# Mutations in a minibinder against riboflavin kinase

A phenylalanine on a loop of riboflavin kinase from Sordariomycetes, followed directly by a tyrosine, offers a binder a distinctive aromatic surface. The site also takes in neighbouring strands and a helix bearing aliphatic side chains. The binder is a 69-residue miniprotein with a four-stranded sheet and a helix. Every structure and outcome described here is computed, and none is measured.

Target sequence: MSASRPDVVGPEAGPEPPYPLRMEGKVISGFGRGSKELGIPTANLPVDASLTPWITDTPSGVYCGYASLALPAGHPDASTGAGDPGPAGRFAVFPMVMSIGYNPFYKNTVRSAEVHVLHPFAADFYGAHMRLLLLAFIREEKDYSSLEALVQDINLDCDVARKSLARDGWKPQAASPQDADWLVRPL

Starting binder: MFRLLEKRKKNGRIYYLIELFGGYILAQSDAKDGIIRASMFFSSTSESVDTEEDAREFFREKVKELAEQ

Co-folded model of the target and the binder:
Amino acid sequence: MSASRPDVVGPEAGPEPPYPLRMEGKVISGFGRGSKELGIPTANLPVDASLTPWITDTPSGVYCGYASLALPAGHPDASTGAGDPGPAGRFAVFPMVMSIGYNPFYKNTVRSAEVHVLHPFAADFYGAHMRLLLLAFIREEKDYSSLEALVQDINLDCDVARKSLARDGWKPQAASPQDADWLVRPL
Amino acid sequence: MFRLLEKRKKNGRIYYLIELFGGYILAQSDAKDGIIRASMFFSSTSESVDTEEDAREFFREKVKELAEQ
């Protein structure tokens, strides 16, 4: 019998060390579908250990926190994020799930980071500047007996992230005022 | 819900292309035990992976590369 997964991760009062952890960059891949609803997008960011040194030693697994995106003023999603926008009103903040692992195409020697922004975007954000604030570890990588089991865990990861981040101590300003300011600071 | 778009067996491994959250996931298993590992969320990596057919072409090329390792 495997233990049931908890509904939330991390302390009720807020994130614990080593969190929060920062990462940022331009979205180099994402959804470029037409005018139809895009779903919950995945974004890839360049992983550069000189800019993001903590990533080389971070365990492979699933993490949660916040993503902010510098969306142009006319973007349909520019006003719908969590947290306060910066003085310019241009950064939108959203909950996110991040998978940290190894790129399988380099014989597991190169780290990978894939971000699922937990917001159903109405338009793409390819090339947007993204900032990431990691706040908690959700789970380690697992082996699965079926595709259904894999997908069930992925769905559960998203639910755990949403519930965890919805707690008062986990809102950006409460979790880290300095990092909350950073998430929405103009470029 | 997810959709299994394509499945390929090569060199004793099975590779799966899955559509989930409006994106795509590559998963794999050893053909003998069926244990599935998905250590990577496979997403659109460029403008060229905007359609299901783009994802399938990308998948086939990546399966070829993975099978050579």

Each variant is compared with the parent, the best design up to that point. Mutations always refer to the binder.

## 1. L20->T/D50->E/K62->R/Q69->R

Binder L20, in strand 2, rests against target V151 and I154, and helical K62 lies on target F105. Loop residue D50 has no steady partner, while terminal Q69 grazes target F105, Y106 and K107.

The variant scores below the parent. The pose shifts and E50 reaches target K36 and L38, but T20 only skims the target helix and R62 leaves F105. Poorer nonpolar cover may be responsible, although no mutation is isolated.

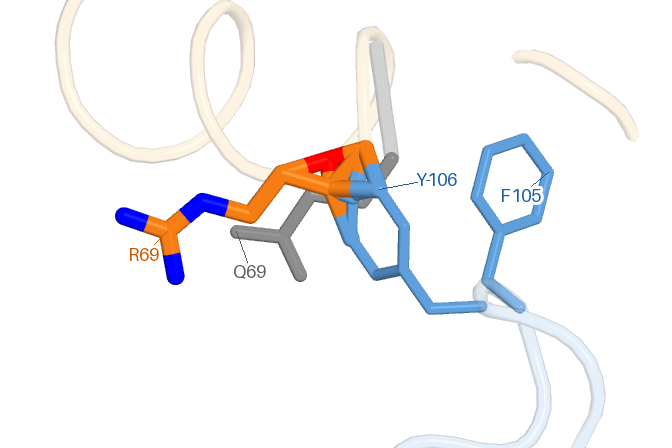
Q69->R beside target F105 and Y106, with the old binder laid onto the new pose; close-ups show the old side chain in gray, the new in orange and target residues in blue. In every panel, a dashed line is a polar contact in that particular model; some don't hold up in repeat predictions, and the text doesn't count them.

## 2. F21->D

Aspartate replaces a binder loop phenylalanine that contacts target H116, I154, N155 and C158.

The score is essentially unchanged. The binder repositions, and D21 merely brushes target N155. Despite its broad contact, the ring appears dispensable in this parent.

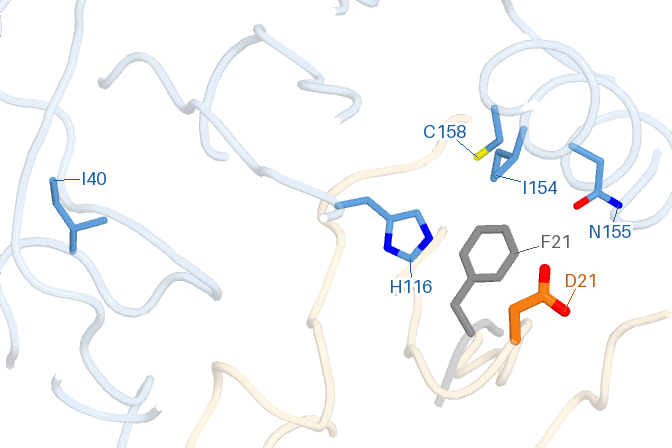
F21->D with target I40, H116, I154, N155 and C158.

## 3. L4->A/I35->V/M40->N/T51->D

Binder L4, in strand 1, touches target L147. In strand 4, I35 meets target D143 and M40 meets target F105. Loop residue T51 has no lasting contact.

These mutations are predicted to weaken binding, and the complex cannot be placed reliably. Shortening L4 and making position 40 polar could remove hydrophobic cover from both L147 and F105.

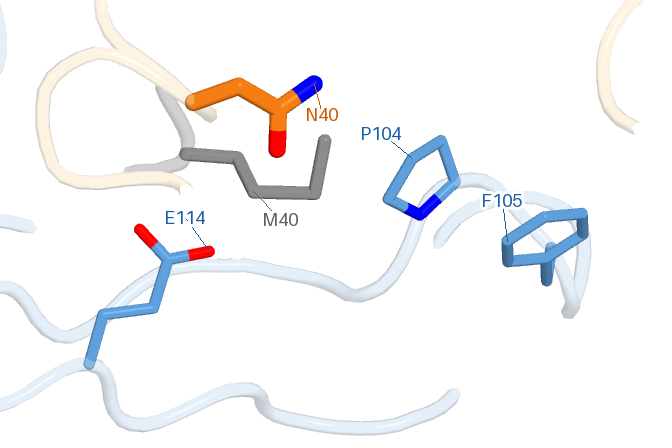
M40->N with target P104, F105 and E114.

## 4. L20->V/Y24->E/I36->L/D50->E

Binder L20 covers target V151 and I154. I36, in strand 4, forms a main-chain hydrogen bond with target Y144 and also contacts S146 and L147. Y24, in strand 3, and D50 make no steady contact.

The variant falls far below the parent, with no dependable binding geometry. Leucine favors strands less than β-branched isoleucine does and might disturb the pairing with Y144, but the other mutations could also contribute.

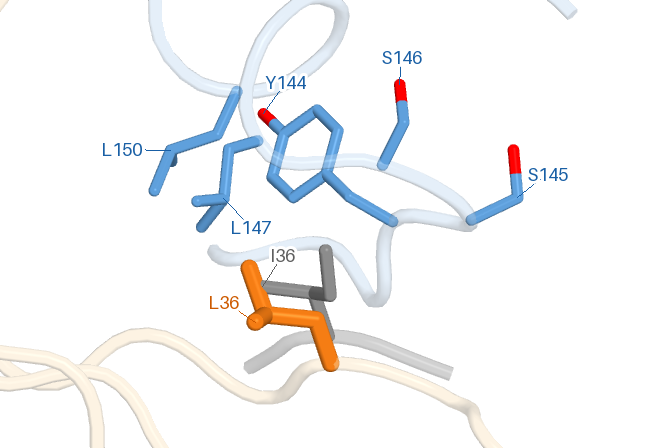
I36->L with target Y144, S145, S146, L147 and L150.

## 5. L20->V/F21->M/Y24->F

All three replacements are hydrophobic. Binder L20 and F21 together cover target V151, I154, N155, C158 and H116, whereas Y24 has no regular partner.

This variant scores level with the parent. In a shifted pose, V20 touches the target helix lightly, M21 keeps target C158 and F24 finds target F31. The new aromatic contact may offset the losses. Valine at position 20 is thus tolerated in this combination.

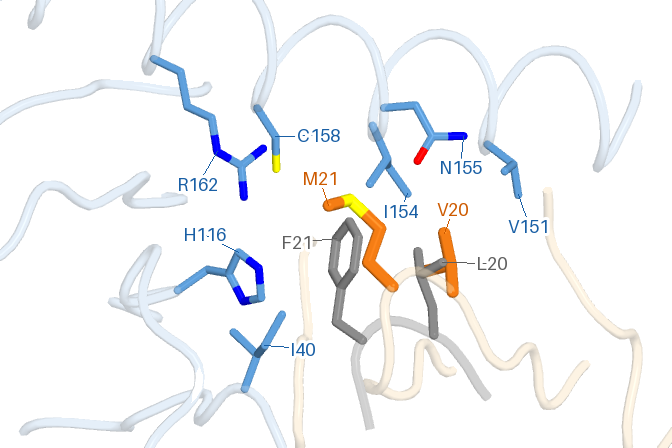
F21->M/L20->V with target residues including H116, V151, I154, N155 and C158.

## 6. L20->H/L26->K/F41->Y/L66->Q

Binder L26, in strand 3, and L66, in the helix, both lie against target F105, and L20 sits on the target helix. F41, in strand 4, contacts target E114, H116 and I154 and hydrogen-bonds to E114 through its backbone.

Predicted binding weakens sharply, and no trustworthy pose emerges. Replacing the leucines with polar or charged residues probably suits these nonpolar surfaces poorly and may destabilize the fold. The effect of Y41 cannot be separated.

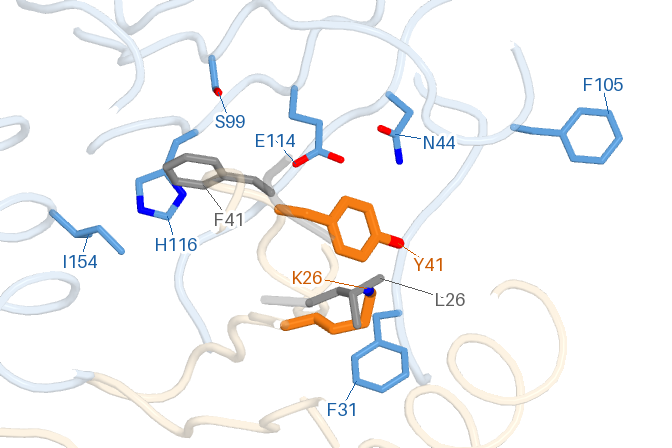
F41->Y/L26->K with target residues including F105, E114, H116 and I154.

## 7. I35->N/S43->W/S46->Y

Binder I35 contacts target D143. In the loop after strand 4, S43 grazes target N44 and S46 grazes target S29.

The score barely moves, though the pose does. N35 retains D143, so a polar side chain seems acceptable beside this acid. W43 only skims target T42 and N44, and Y46 finds no steady partner, suggesting that neither ring is usefully buried.

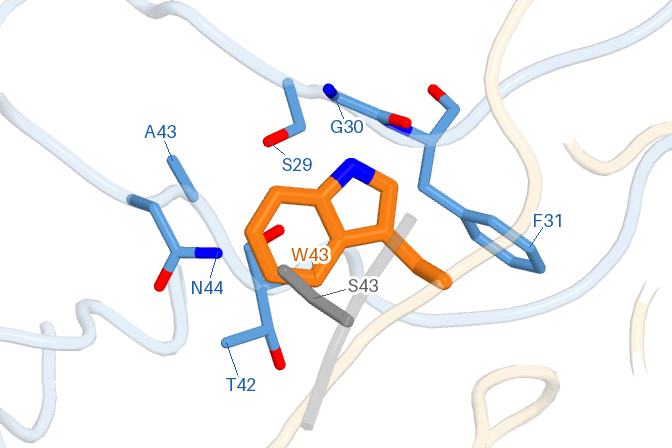
S43->W with target S29, G30, F31, T42, A43 and N44.

## 8. E65->Q

This mutation removes the charge from a binder helix residue that has no steady target contact.

No appreciable change in binding is predicted. Q65 reaches target F105 as the pose adjusts, but a polar amide probably adds little to a ring already surrounded by binder side chains.

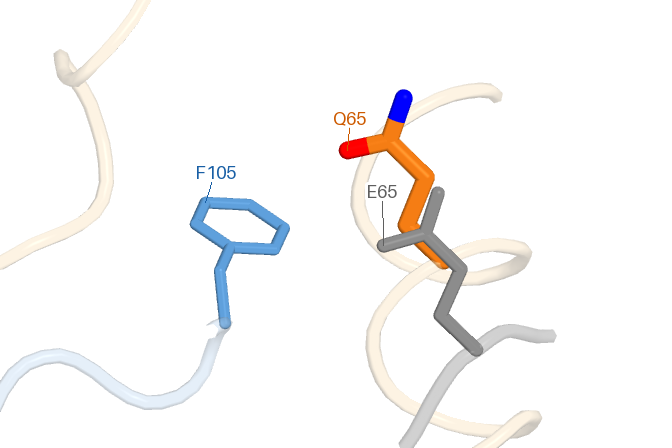
E65->Q with target F105.

## 9. S44->P

Proline replaces a serine in the loop after binder strand 4 that makes no persistent target contact.

The variant scores above the parent and takes its place. In the shifted pose, the P44 backbone hydrogen-bonds to target S29. Binder Q28 gains target F105, F42 gains target N103, and the backbone hydrogen bond to target E114 passes from F41 to S43. Proline restricts backbone rotation, so it may hold the loop in a shape that fits.

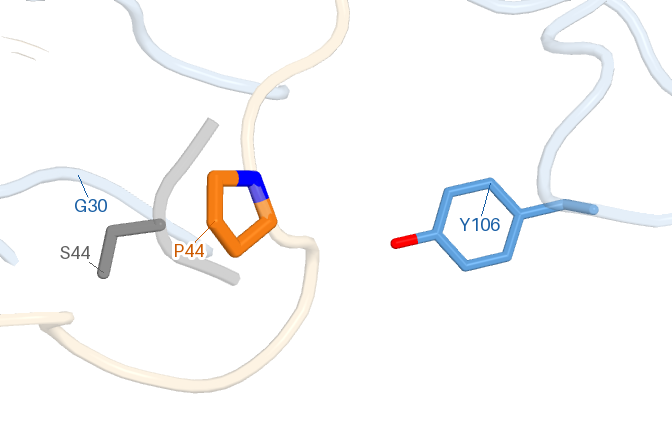
S44->P with target G30 and Y106.

## 10. F58->V

A smaller side chain replaces F58 in the binder helix, which only lightly touches target Y106.

The mutation is predicted to weaken binding. V58 has no steady target contact, and other binder contacts disappear: F42 with target N103, S43 with target T42, and K62 with target Y106. The large ring may therefore support neighbouring interface residues.

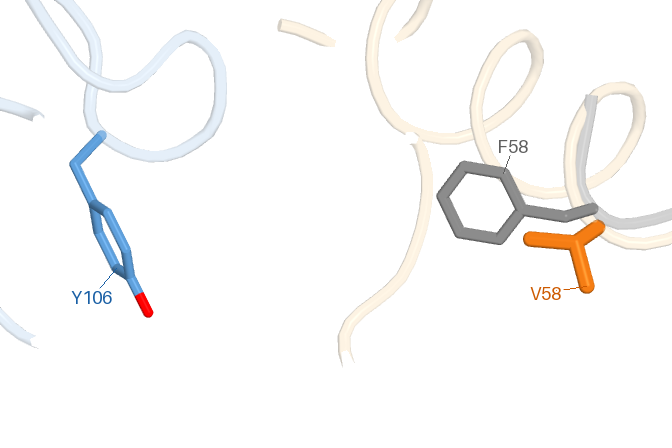
F58->V with target Y106.

## 11. F21->Y/A38->I/F42->P/K62->R

Binder F21 now pairs its backbone with target I40 while retaining its earlier contacts. A38, in strand 4, touches target L150. Loop residue F42 lies along target N103, P104 and F105 and hydrogen-bonds to E114 through its backbone. K62 contacts target F105 and Y106 and hydrogen-bonds to the F105 backbone.

The variant scores far below the parent, and its placement is uncertain. Proline at position 42 removes both a ring and a backbone hydrogen-bond donor, and isoleucine may crowd position 38. Neither explanation is tested alone.

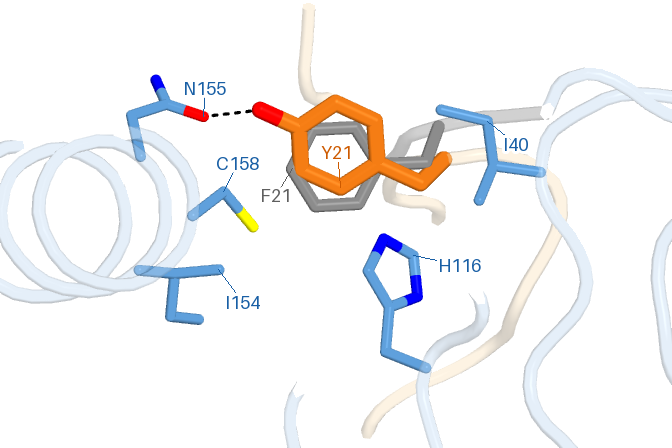
F21->Y with target I40, H116, I154, N155 and C158.

## 12. Q69->R

The binder's last residue, which brushes target K107, becomes positively charged.

The result is on a par with the parent, which is retained. R69 lies more closely against K107, and binder R37 gains target E141. Contact between like charges at a chain end plausibly yields little net benefit.

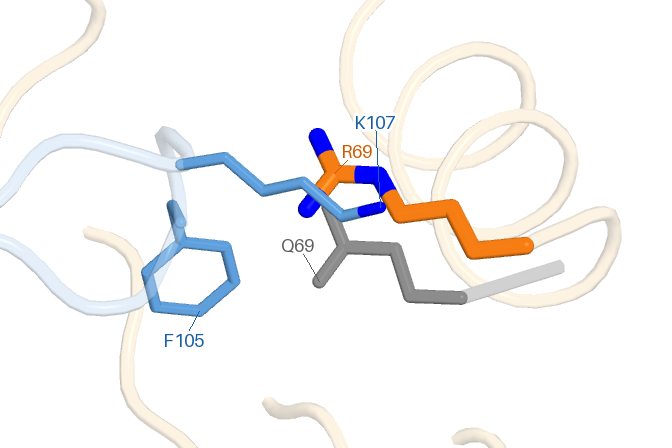
Q69->R with target F105 and K107.

## 13. T45->E/S46->N/D50->F/Q69->R

In the loop after binder strand 4, T45 contacts and hydrogen-bonds to target Y106, S46 grazes target I28 and S29, and D50 grazes target G32 and R33. Q69 brushes target K107.

Together these mutations are predicted to strengthen binding, and all are carried forward. E45 loses Y106, but N46 hydrogen-bonds to target Y126, and F50 rests on target G32 and pairs its backbone with R33. R69 contacts target Y106 and hydrogen-bonds to the F105 backbone. As the pose shifts, binder A38 trades target L150 for P104 and F105. Because Q69->R alone is neutral, the gain probably needs the loop mutations.

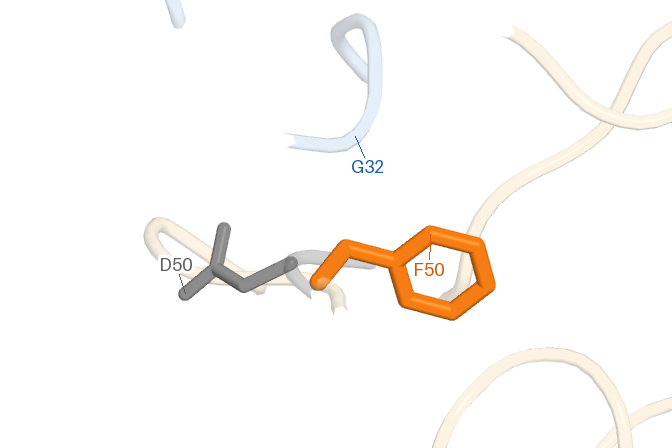
D50->F with target G32.

## 14. I18->A/A27->G/S48->N/R69->W

Binder I18, in strand 2, contacts target L147, and A27, in strand 3, lightly touches target L147 and L150. Loop residue S48 grazes target D124, while R69 engages target F105 and Y106.

The score drops steeply, and no reliable complex is obtained. Trimming I18 and A27 could leave a gap around L147, and glycine may loosen the sheet. The loss of R69 could also matter.

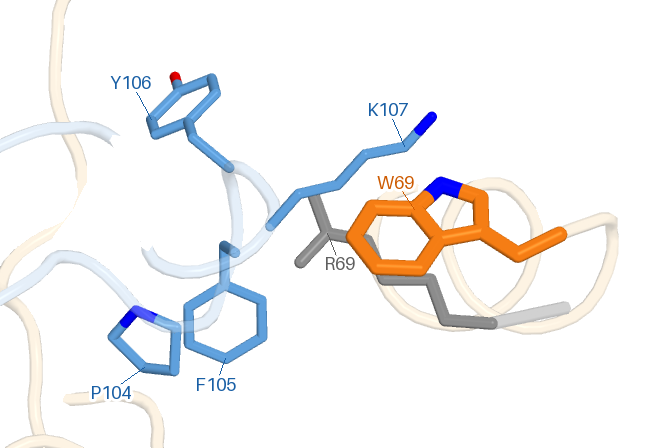
R69->W with target P104, F105, Y106 and K107.

## 15. G22->S/I25->F/F41->R

Binder G22, in a loop, skims target G32 and S35, and I25, in strand 3, skims target I154. F41 lies against target T42, E114 and H116, with its backbone again bonded to E114.

This variant scores well below the parent, a large loss. S22 reaches target F31 and F25 reaches target T42, while binder F21 loses its backbone pairing with target I40. R41 keeps the E114 backbone bond but none of the ring's packing, suggesting that charge substitutes poorly for an aromatic surface here.

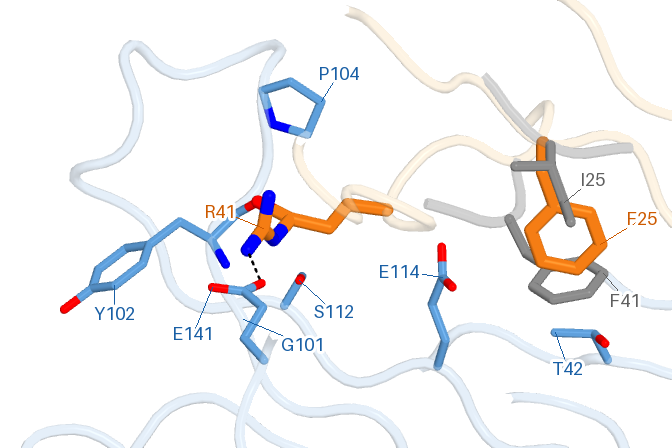
F41->R/I25->F with target residues including T42, P104 and E114, the old binder laid onto the new pose.

## 16. F41->W/E47->N/S48->G

Binder F41 contacts target T42, E114 and H116. In the following loop, E47 and S48 only graze target Y126 and D124, respectively.

The variant scores above the parent and replaces it. W41 spans target P41, E114, H116 and I154, hydrogen-bonds to H116, and makes backbone hydrogen bonds to N44 and E114. N47 hydrogen-bonds to target Y106, G48 has no steady contact, and binder E45 settles against target I28 and S29. The larger indole, with its NH donor, plausibly suits this partly polar surface, though the loop mutations may share the credit.

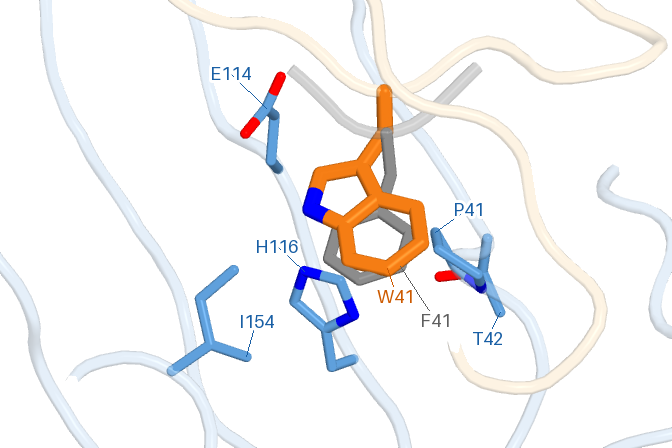
F41->W with target P41, T42, E114, H116 and I154.

## 17. Y15->F/F21->M/L26->F

Binder Y15, in strand 2, has no steady target contact. F21 now touches target N155, and L26 lies against target F105.

Binding is predicted to weaken greatly. F15 remains uninvolved, M21 meets target C158 and F26 keeps F105. The pose shifts, however: binder Q28 and A38 lose F105, and W41 loses its packing against target E114. Since methionine at position 21 is tolerated in variant 5, crowding by F26 is a reasonable but unproven explanation.

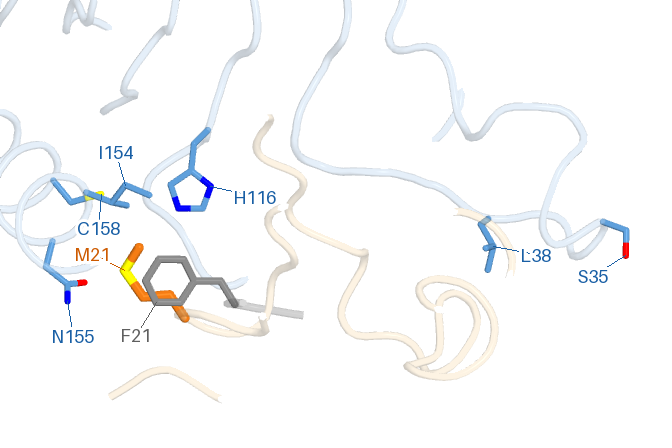
F21->M with target S35, L38, H116, I154, N155 and C158.

## The final design and the target's preferences

Variant 16 is the best design. It carries F41->W/S44->P/T45->E/S46->N/E47->N/S48->G/D50->F/Q69->R, scores far above the starting binder and has a confidently predicted interface.

Final binder: MFRLLEKRKKNGRIYYLIELFGGYILAQSDAKDGIIRASMWFSPENNGVFTEEDAREFFREKVKELAER

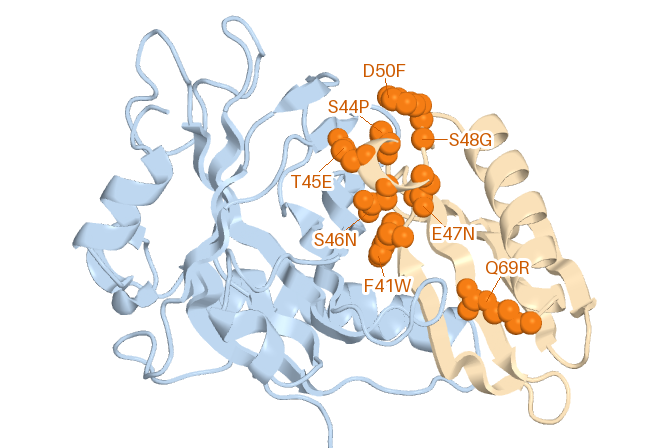
The final complex, with the target in pale blue, the binder in pale orange and side chains that differ from the start as orange spheres.

The predictions favor nonpolar cover on two target surfaces. Binder L26, A38, M40 and L66 surround target F105, assisted by Q28 and by K62, which bonds to its backbone. Binder F2, Y16, I18, L20 and I36 cover the helical face formed by target L147, V151 and I154. Alongside it, I36 pairs its backbone with target Y144, and R37 forms a salt bridge with target D143.

Position 41 appears to prefer a large aromatic side chain, with tryptophan reaching target E114, H116 and I154. In the following loop, the predictions favor proline at position 44, the only improvement isolated by a single mutation. Polar E45, N46 and N47 hydrogen-bond to target S29, N44 and Y106, respectively, and F50 ends up against target F31 and Y126.

The predictions disfavor shrinking binder F58 to valine. On the less certain evidence of combined mutations, they also disfavor trimming the side chains around target L147, making the hydrophobic residues around target F105 polar, enlarging L26, and placing arginine at position 41 or proline at position 42.